Editing a minibinder against bacterial protein-arginine-phosphatase

Target, bacterial protein-arginine-phosphatase: MPGSILVVCTGNVCRSPIAEGFLRTVLEERLGDDAPLVASAGTAGWEGAPATPEAVAAAAELGVDIAGHRARALRAEHVLAADLVVTMTREQRDEVAEEVPAARARVFTLKELVRSLEAEPIPPDVSERSPSALARLADERRIRGLGRNPHDEDVVDPIGSPMETYRAVAWELQGWCRRLADLMAPAPARMEPGEG

Starting binder: SRRRERAVLRLFMYFLWQLAKEEGDIEEFEEKLEKFREQFPELEDVFEEFEEILEEFEEYYEEDIEAAIEFIERLLQ

All structures here, and all gains, losses and neutral effects, are computational estimates rather than measurements.

The first variant is Q39R, where the binder's Gln39, in helix 2, only grazes target Glu47 and Ala73. Binding holds about steady, per model. Arg39 hydrogen-bonds to the backbone of target Leu74 but sits near target Arg75, so repulsion may cancel the gain. The starting design remains the running best.

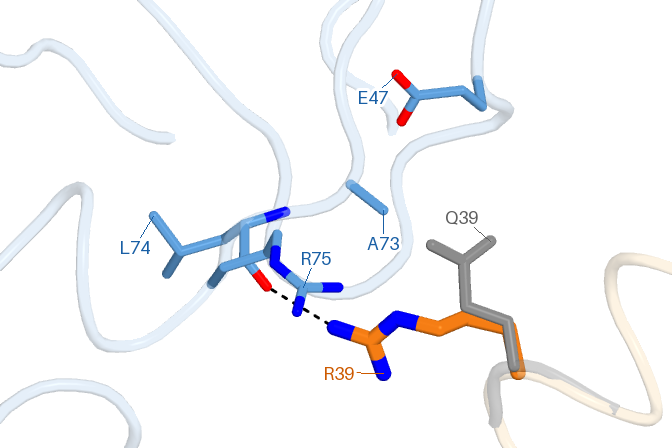
Q39R near target Glu47, Ala73, Leu74 and Arg75, with the old side chain gray, the new one orange and target residues blue. The close-ups each come from a single predicted structure, whose polar contacts are dashed; the text follows the consensus of the predictions, so the two can differ.

Q18D changes a helix 1 glutamine in light contact with target Pro53. The variant's predicted affinity sinks far below the running best. No reliable bound structure emerges, so contacts cannot explain the loss, though an acid here may be repelled by target Glu54.

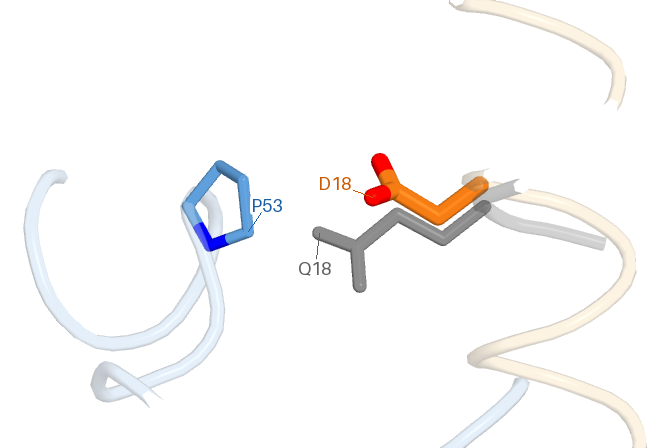
Q18D beside target Pro53.

L11F and F36L come together. Binder Leu11 rests on target Ile159, and binder Phe36 covers target Ala44, Gly45 and Trp46. In the modelled complex, the pair is a strongly affinity-reducing change. The binder cannot be placed with confidence, and the two effects cannot be separated.

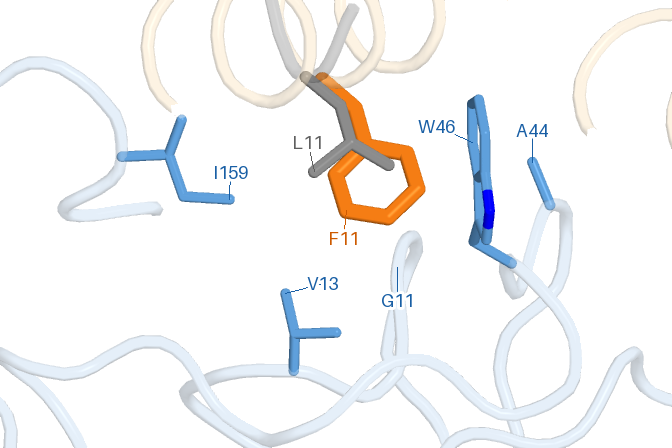
L11F among target Gly11, Val13, Ala44, Trp46 and Ile159.

R4K replaces a helix 1 arginine that hydrogen-bonds to the backbone of target Thr43, lies against Glu95 and bonds to Glu91 through its own backbone. Against the running best, R4K is predicted to make a better binder. Lys4 keeps these contacts, packs against Thr43 and adds a salt bridge with Glu95, suggesting that lysine positions its charge better. Elsewhere, binder Arg10 gains a hydrogen bond to the backbone of target Gly160, while binder Ser1 and Ala7 lose contacts. This becomes the running best.

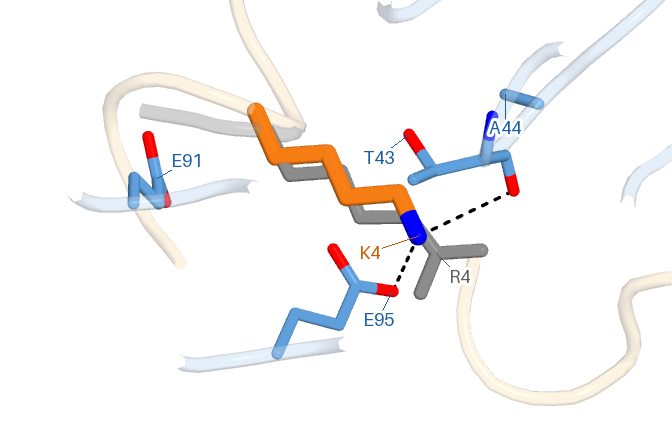
R4K with target Thr43, Ala44, Glu91 and Glu95.

Next is Y14L with F40T. Binder Tyr14 lies against target Thr52, Glu54 and Ile159 and hydrogen-bonds to Glu54; binder Phe40, in a loop, covers target Thr43, Ala44 and Ala73. Binding drops sharply, per model. There is no dependable pose to inspect, but removing both rings plausibly costs too much packing surface.

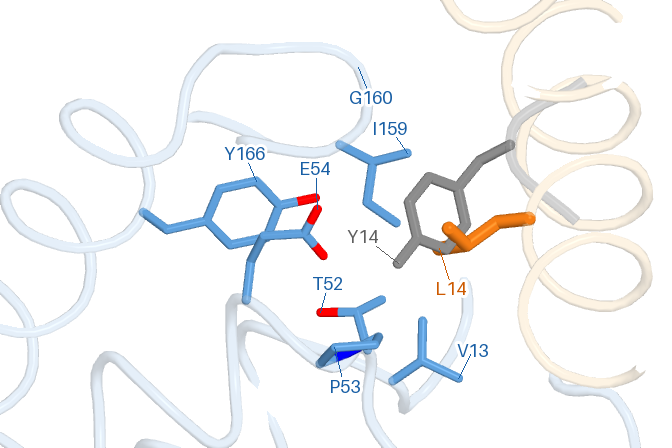
Y14L with target Thr52, Pro53, Glu54 and Ile159.

S1R and K4R alter the binder's Ser1, which now just brushes target Glu91, and its Lys4, which engages target Thr43, Glu91 and Glu95. The variant's affinity is expected to fall below the running best. Arg1 makes only faint contact, and Arg4 lacks the salt bridge and the Thr43 packing. Given the earlier single edit, the reversal could explain the decline by itself.

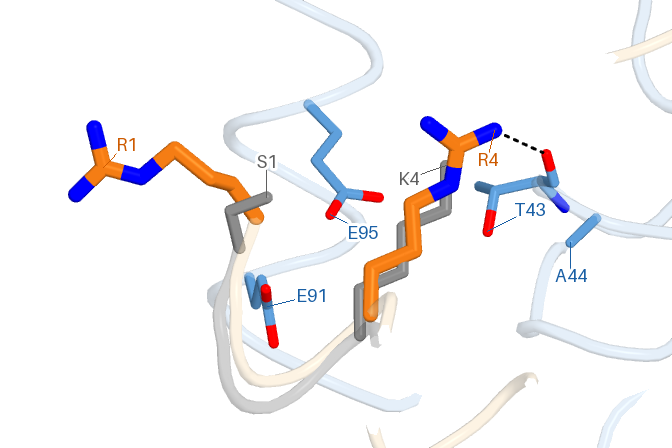
K4R and S1R near target Thr43, Ala44, Glu91 and Glu95.

V8L, R10E and L11F all fall in helix 1. Binder Val8 skims target Thr10 and Ala44, Arg10 hydrogen-bonds to the backbone of target Ile159 and Gly160, and Leu11 leans on that same Ile159. Together they are computed to be a strongly affinity-reducing change. The binder adopts a different pose, with Glu10 holding no stable contact and Phe11 on target Val13, Ala49 and Thr52. Glutamate cannot donate arginine's hydrogen bonds, which may contribute, as may the bulkier ring.

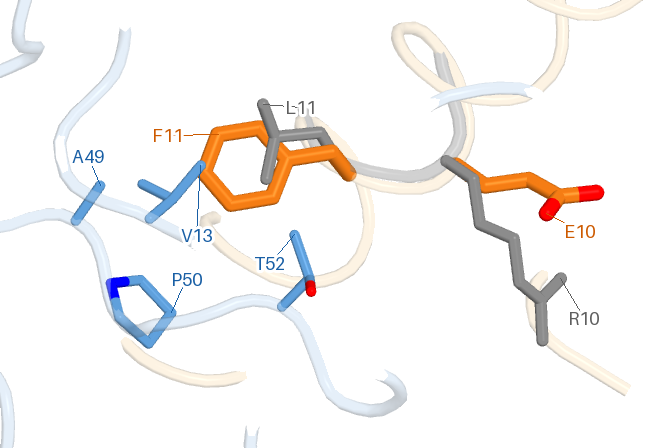
L11F and R10E near target Val13, Ala49, Pro50 and Thr52, with the old binder laid onto the new pose.

F29S, K32M and F36V change helix 2 residues that all press on target Trp46, with Phe36 also covering target Ala44 and Gly45. Against the running best, the edits are predicted to leave a much poorer binder. Ser29 loses steady contact, Met32 hardly reaches Trp46, and Val36 keeps only Trp46. Binder Leu11 and Lys35 pick up contact with that ring, but apparently cannot make up for the lost packing.

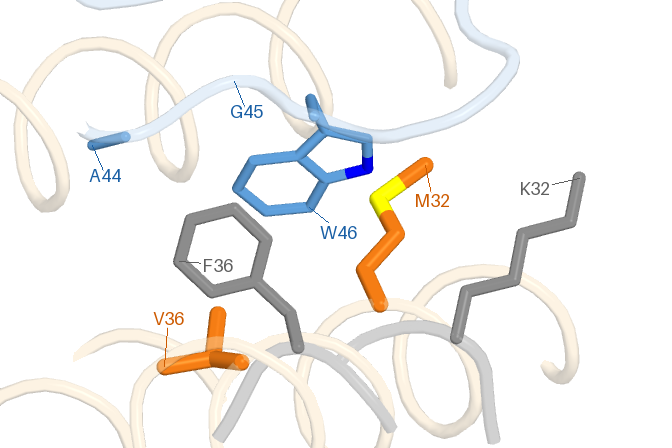
F36V and K32M beside target Ala44, Gly45 and Trp46.

The next variant combines V8I, F15M and Q18L. Binder Phe15 sits on target Trp46 and Ala49, while Val8 and Gln18 touch the target only lightly. Binding drops steeply, per model. Met15 keeps the same partners, and Ile8 and Leu18 gain packing on target Ala44 and Pro50 respectively. However, binder Lys4 loses its hold on target Thr43 and binder Tyr14 its packing on target Glu54, so the new contacts may come at the expense of better ones.

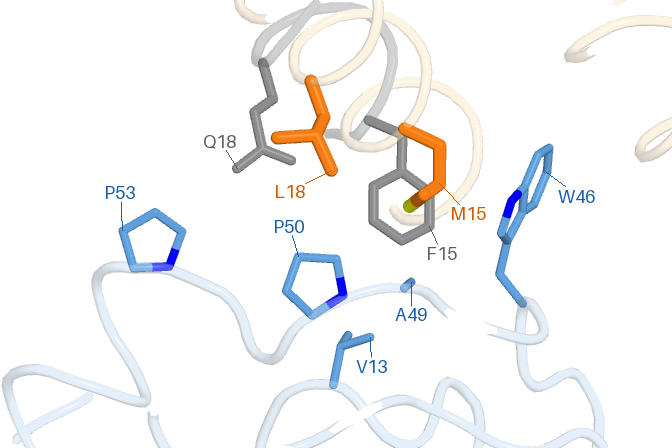
F15M and Q18L with target Trp46, Ala49, Pro50 and Pro53.

F12V and Y14L replace the binder's Phe12, on target Trp46, and its Tyr14, on target Thr52, Glu54 and Ile159. The variant's modelled affinity sinks far below the running best. Val12 still meets Trp46, but Leu14 retains only Ile159 and has no hydroxyl for Glu54. That loss could account for both Y14L variants, although neither isolates the edit.

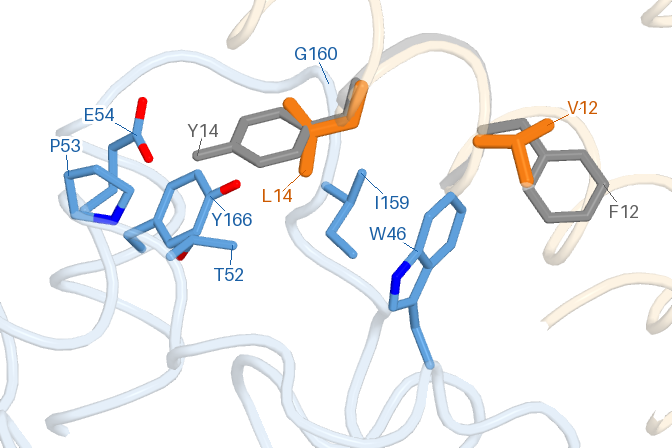
Y14L and F12V with target Trp46, Thr52, Glu54 and Ile159.

F15H alone swaps the binder ring that lies on target Trp46 and Ala49. For the complex, this is predicted to be a strongly affinity-reducing change. His15 keeps Trp46 but not Ala49, and binder Tyr14 stops packing against target Glu54. A smaller, more polar ring probably suits this nonpolar patch poorly.

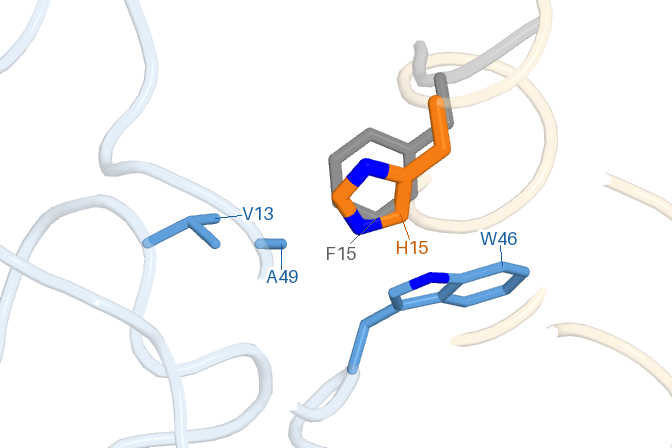
F15H against target Val13, Trp46 and Ala49.

K4L is paired with L76I. Binder Lys4 bonds to target Thr43, Glu91 and Glu95, and binder Leu76, in helix 4, grazes target Gly160. Against the running best, the pair is predicted to give a much poorer binder. Ile76 settles against Gly160, but Leu4 keeps only the backbone hydrogen bond to Glu91. The missing amine, with its salt bridge and hydrogen bond, is the likelier cause.

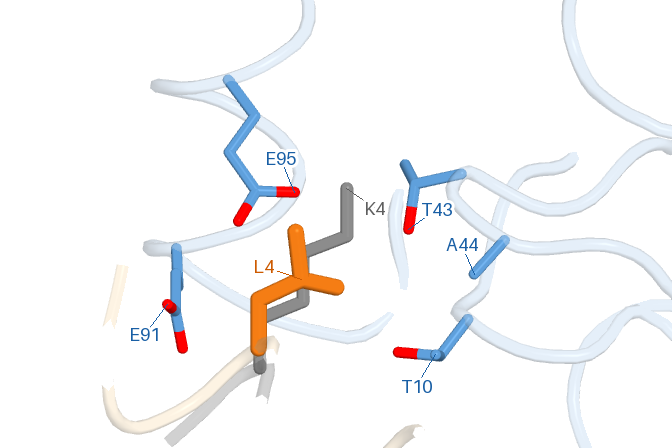
K4L with target Thr10, Thr43, Ala44, Glu91 and Glu95.

L43V shortens a binder loop residue in marginal contact with target Ala44. Binding holds roughly steady, per model. Val43 has no lasting target contact, and changes elsewhere may offset each other: binder Arg3 gains a salt bridge with target Asp154, while binder Glu42 nears the like-charged target Glu95. The edit is not kept.

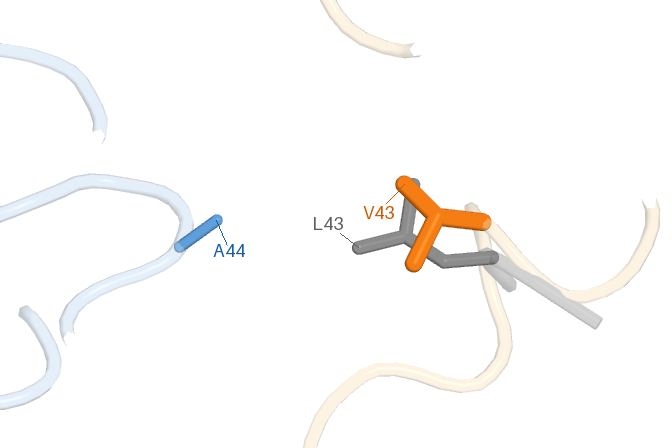
L43V beside target Ala44.

R3H, Y14M and Q18E are made together. Binder Arg3 and Gln18 brush target Glu91 and Pro53 respectively, and binder Tyr14 spans target Thr52, Glu54 and Ile159. The variant's computed affinity falls far below the running best. No trustworthy pose results, so the cause is uncertain, but losing the tyrosine and placing an acid at 18 both echo earlier declines.

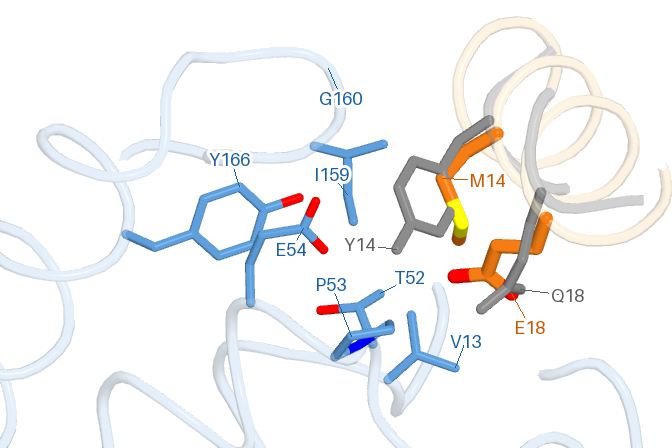
Y14M and Q18E near target Thr52, Pro53, Glu54 and Ile159.

L11Q and Q18R change the binder's Leu11, on target Ile159, and its Gln18, at the edge of target Pro53. In the modelled complex, this is an affinity-enhancing change. Gln11 keeps Ile159 and hydrogen-bonds to the backbone of target Ala44. Arg18 lies along Pro53 and forms a salt bridge with target Glu54, which fits the poor showing of acids at this position. Either edit or both may help, and both join R4K in the running best.

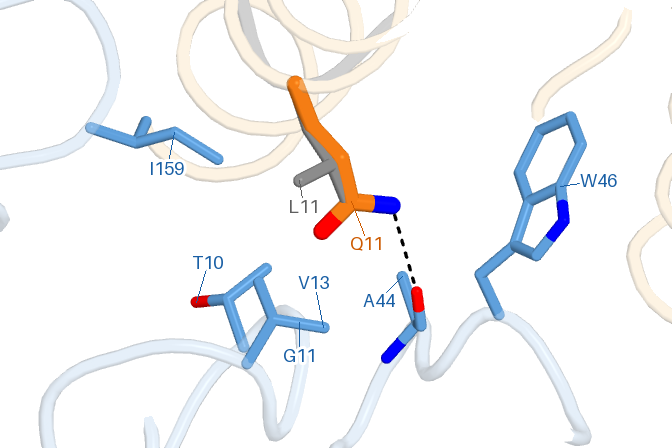
L11Q among target Val13, Ala44, Trp46 and Ile159.

F12L, F15W and Q39R follow. Binder Phe12 touches target Trp46, Phe15 now sits on target Val13 and Trp46, and Gln39 skims target Ala73. Against the running best, the set is predicted to make a better binder. Trp15 keeps its partners and extends to target Pro50 and Thr52, Leu12 still meets Trp46, and Arg39 has no stable contact. Binder Lys32 also gains a backbone hydrogen bond to Trp46. The larger ring plausibly fills the patch better, though no edit is isolated here. All three are carried forward.

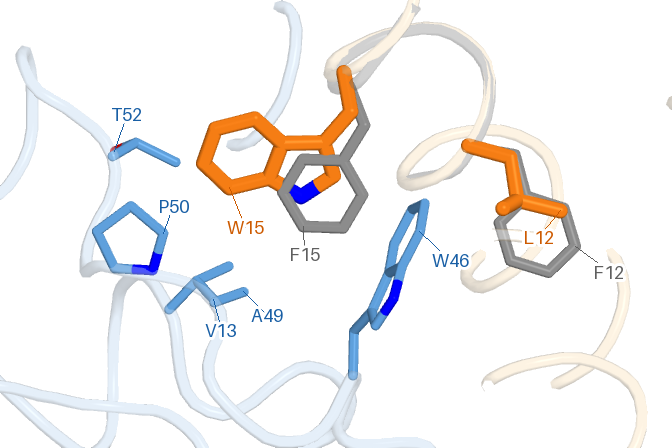
F15W and F12L with target Val13, Trp46, Ala49, Pro50 and Thr52.

W15F comes with F36Y. Binder Trp15 spans target Val13, Trp46, Pro50 and Thr52, and binder Phe36 covers target Ala44, Gly45 and Trp46. Binding drops, per model. Phe15 gives up Pro50 and Thr52, while Tyr36 trades its packing on Ala44 and Gly45 for a hydrogen bond to the Ala44 backbone. Reduced packing at either site could be responsible.

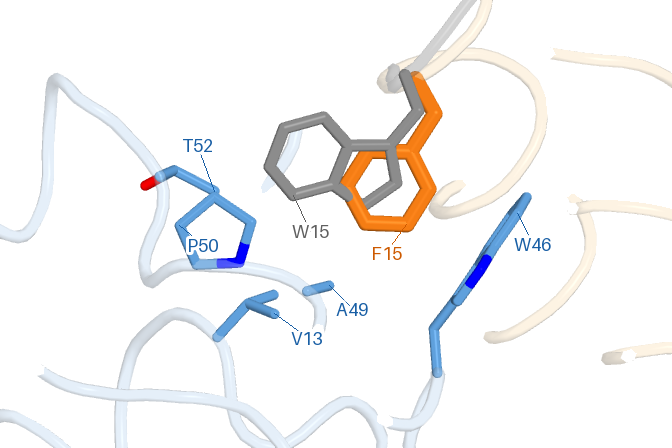
W15F with target Val13, Trp46, Ala49, Pro50 and Thr52.

F36L by itself replaces the binder ring lying across target Ala44, Gly45 and Trp46. The variant's predicted affinity sinks below the running best. Leu36 reaches only Trp46, and binder Leu33 loses its contact with that residue. A flat ring probably covers this stretch of loop better than a branched chain does.

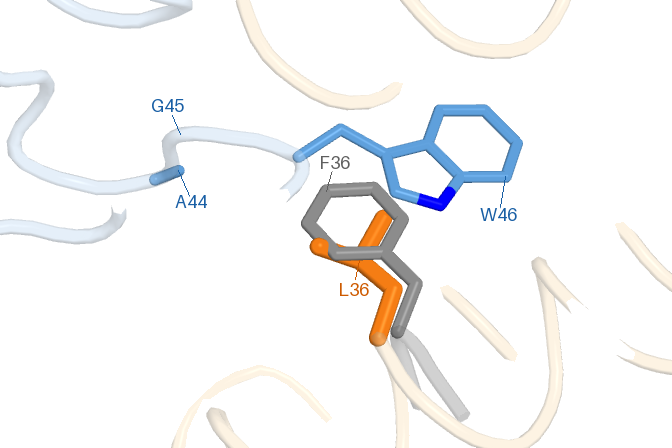
F36L beside target Ala44, Gly45 and Trp46.

The overall best carries R4K, L11Q, F12L, F15W, Q18R and Q39R. It is predicted to bind far better than the starting design, and its interface is modelled with confidence.

Final binder: SRRKERAVLRQLMYWLWRLAKEEGDIEEFEEKLEKFRERFPELEDVFEEFEEILEEFEEYYEEDIEAAIEFIERLLQ

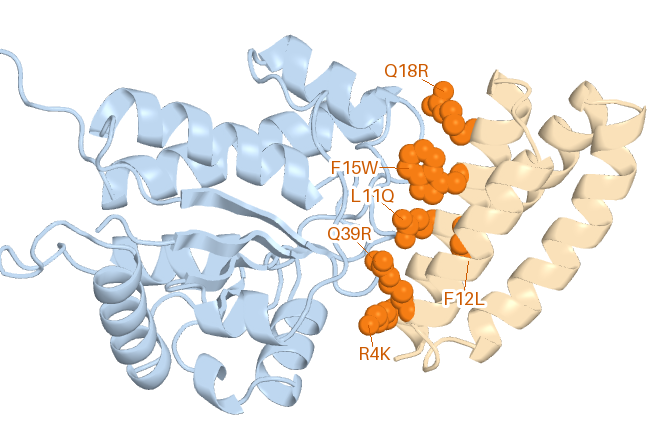
The whole final complex, with the target pale blue, the binder pale orange and side chains that differ from the start as orange spheres.

The predictions favor a binder that surrounds target Trp46 and its loop with nonpolar surface. Binder position 15 does best with a large aromatic, with tryptophan reaching target Val13, Pro50 and Thr52 as well. Position 36 does best with phenylalanine, which also covers target Ala44 and Gly45. Binder Leu12, Phe29, Lys32 and Leu33 complete the packing around Trp46, and binder Phe40 covers target Thr43, Ala44 and Ala73.

Around that core, the predictions favor positive charges and hydrogen-bond donors: lysine at 4 for target Thr43 and Glu95, arginine at 10 for the backbone of target Ile159 and Gly160, and tyrosine at 14 and arginine at 18 for target Glu54. Glutamine fits at 11 against target Ile159, although its hydrogen bond to Ala44 is not evident in the final model. The preferences for these residues at 10, 11, 14 and 18 rest on combined edits and are less certain.

The predictions argue against aspartate at 18, histidine at 15 and leucine at 36. Less directly, they disfavor glutamate at 10 or 18, phenylalanine at 11, leucine at 4 and loss of the tyrosine at 14. The single edits at peripheral positions 39 and 43 make little predicted difference.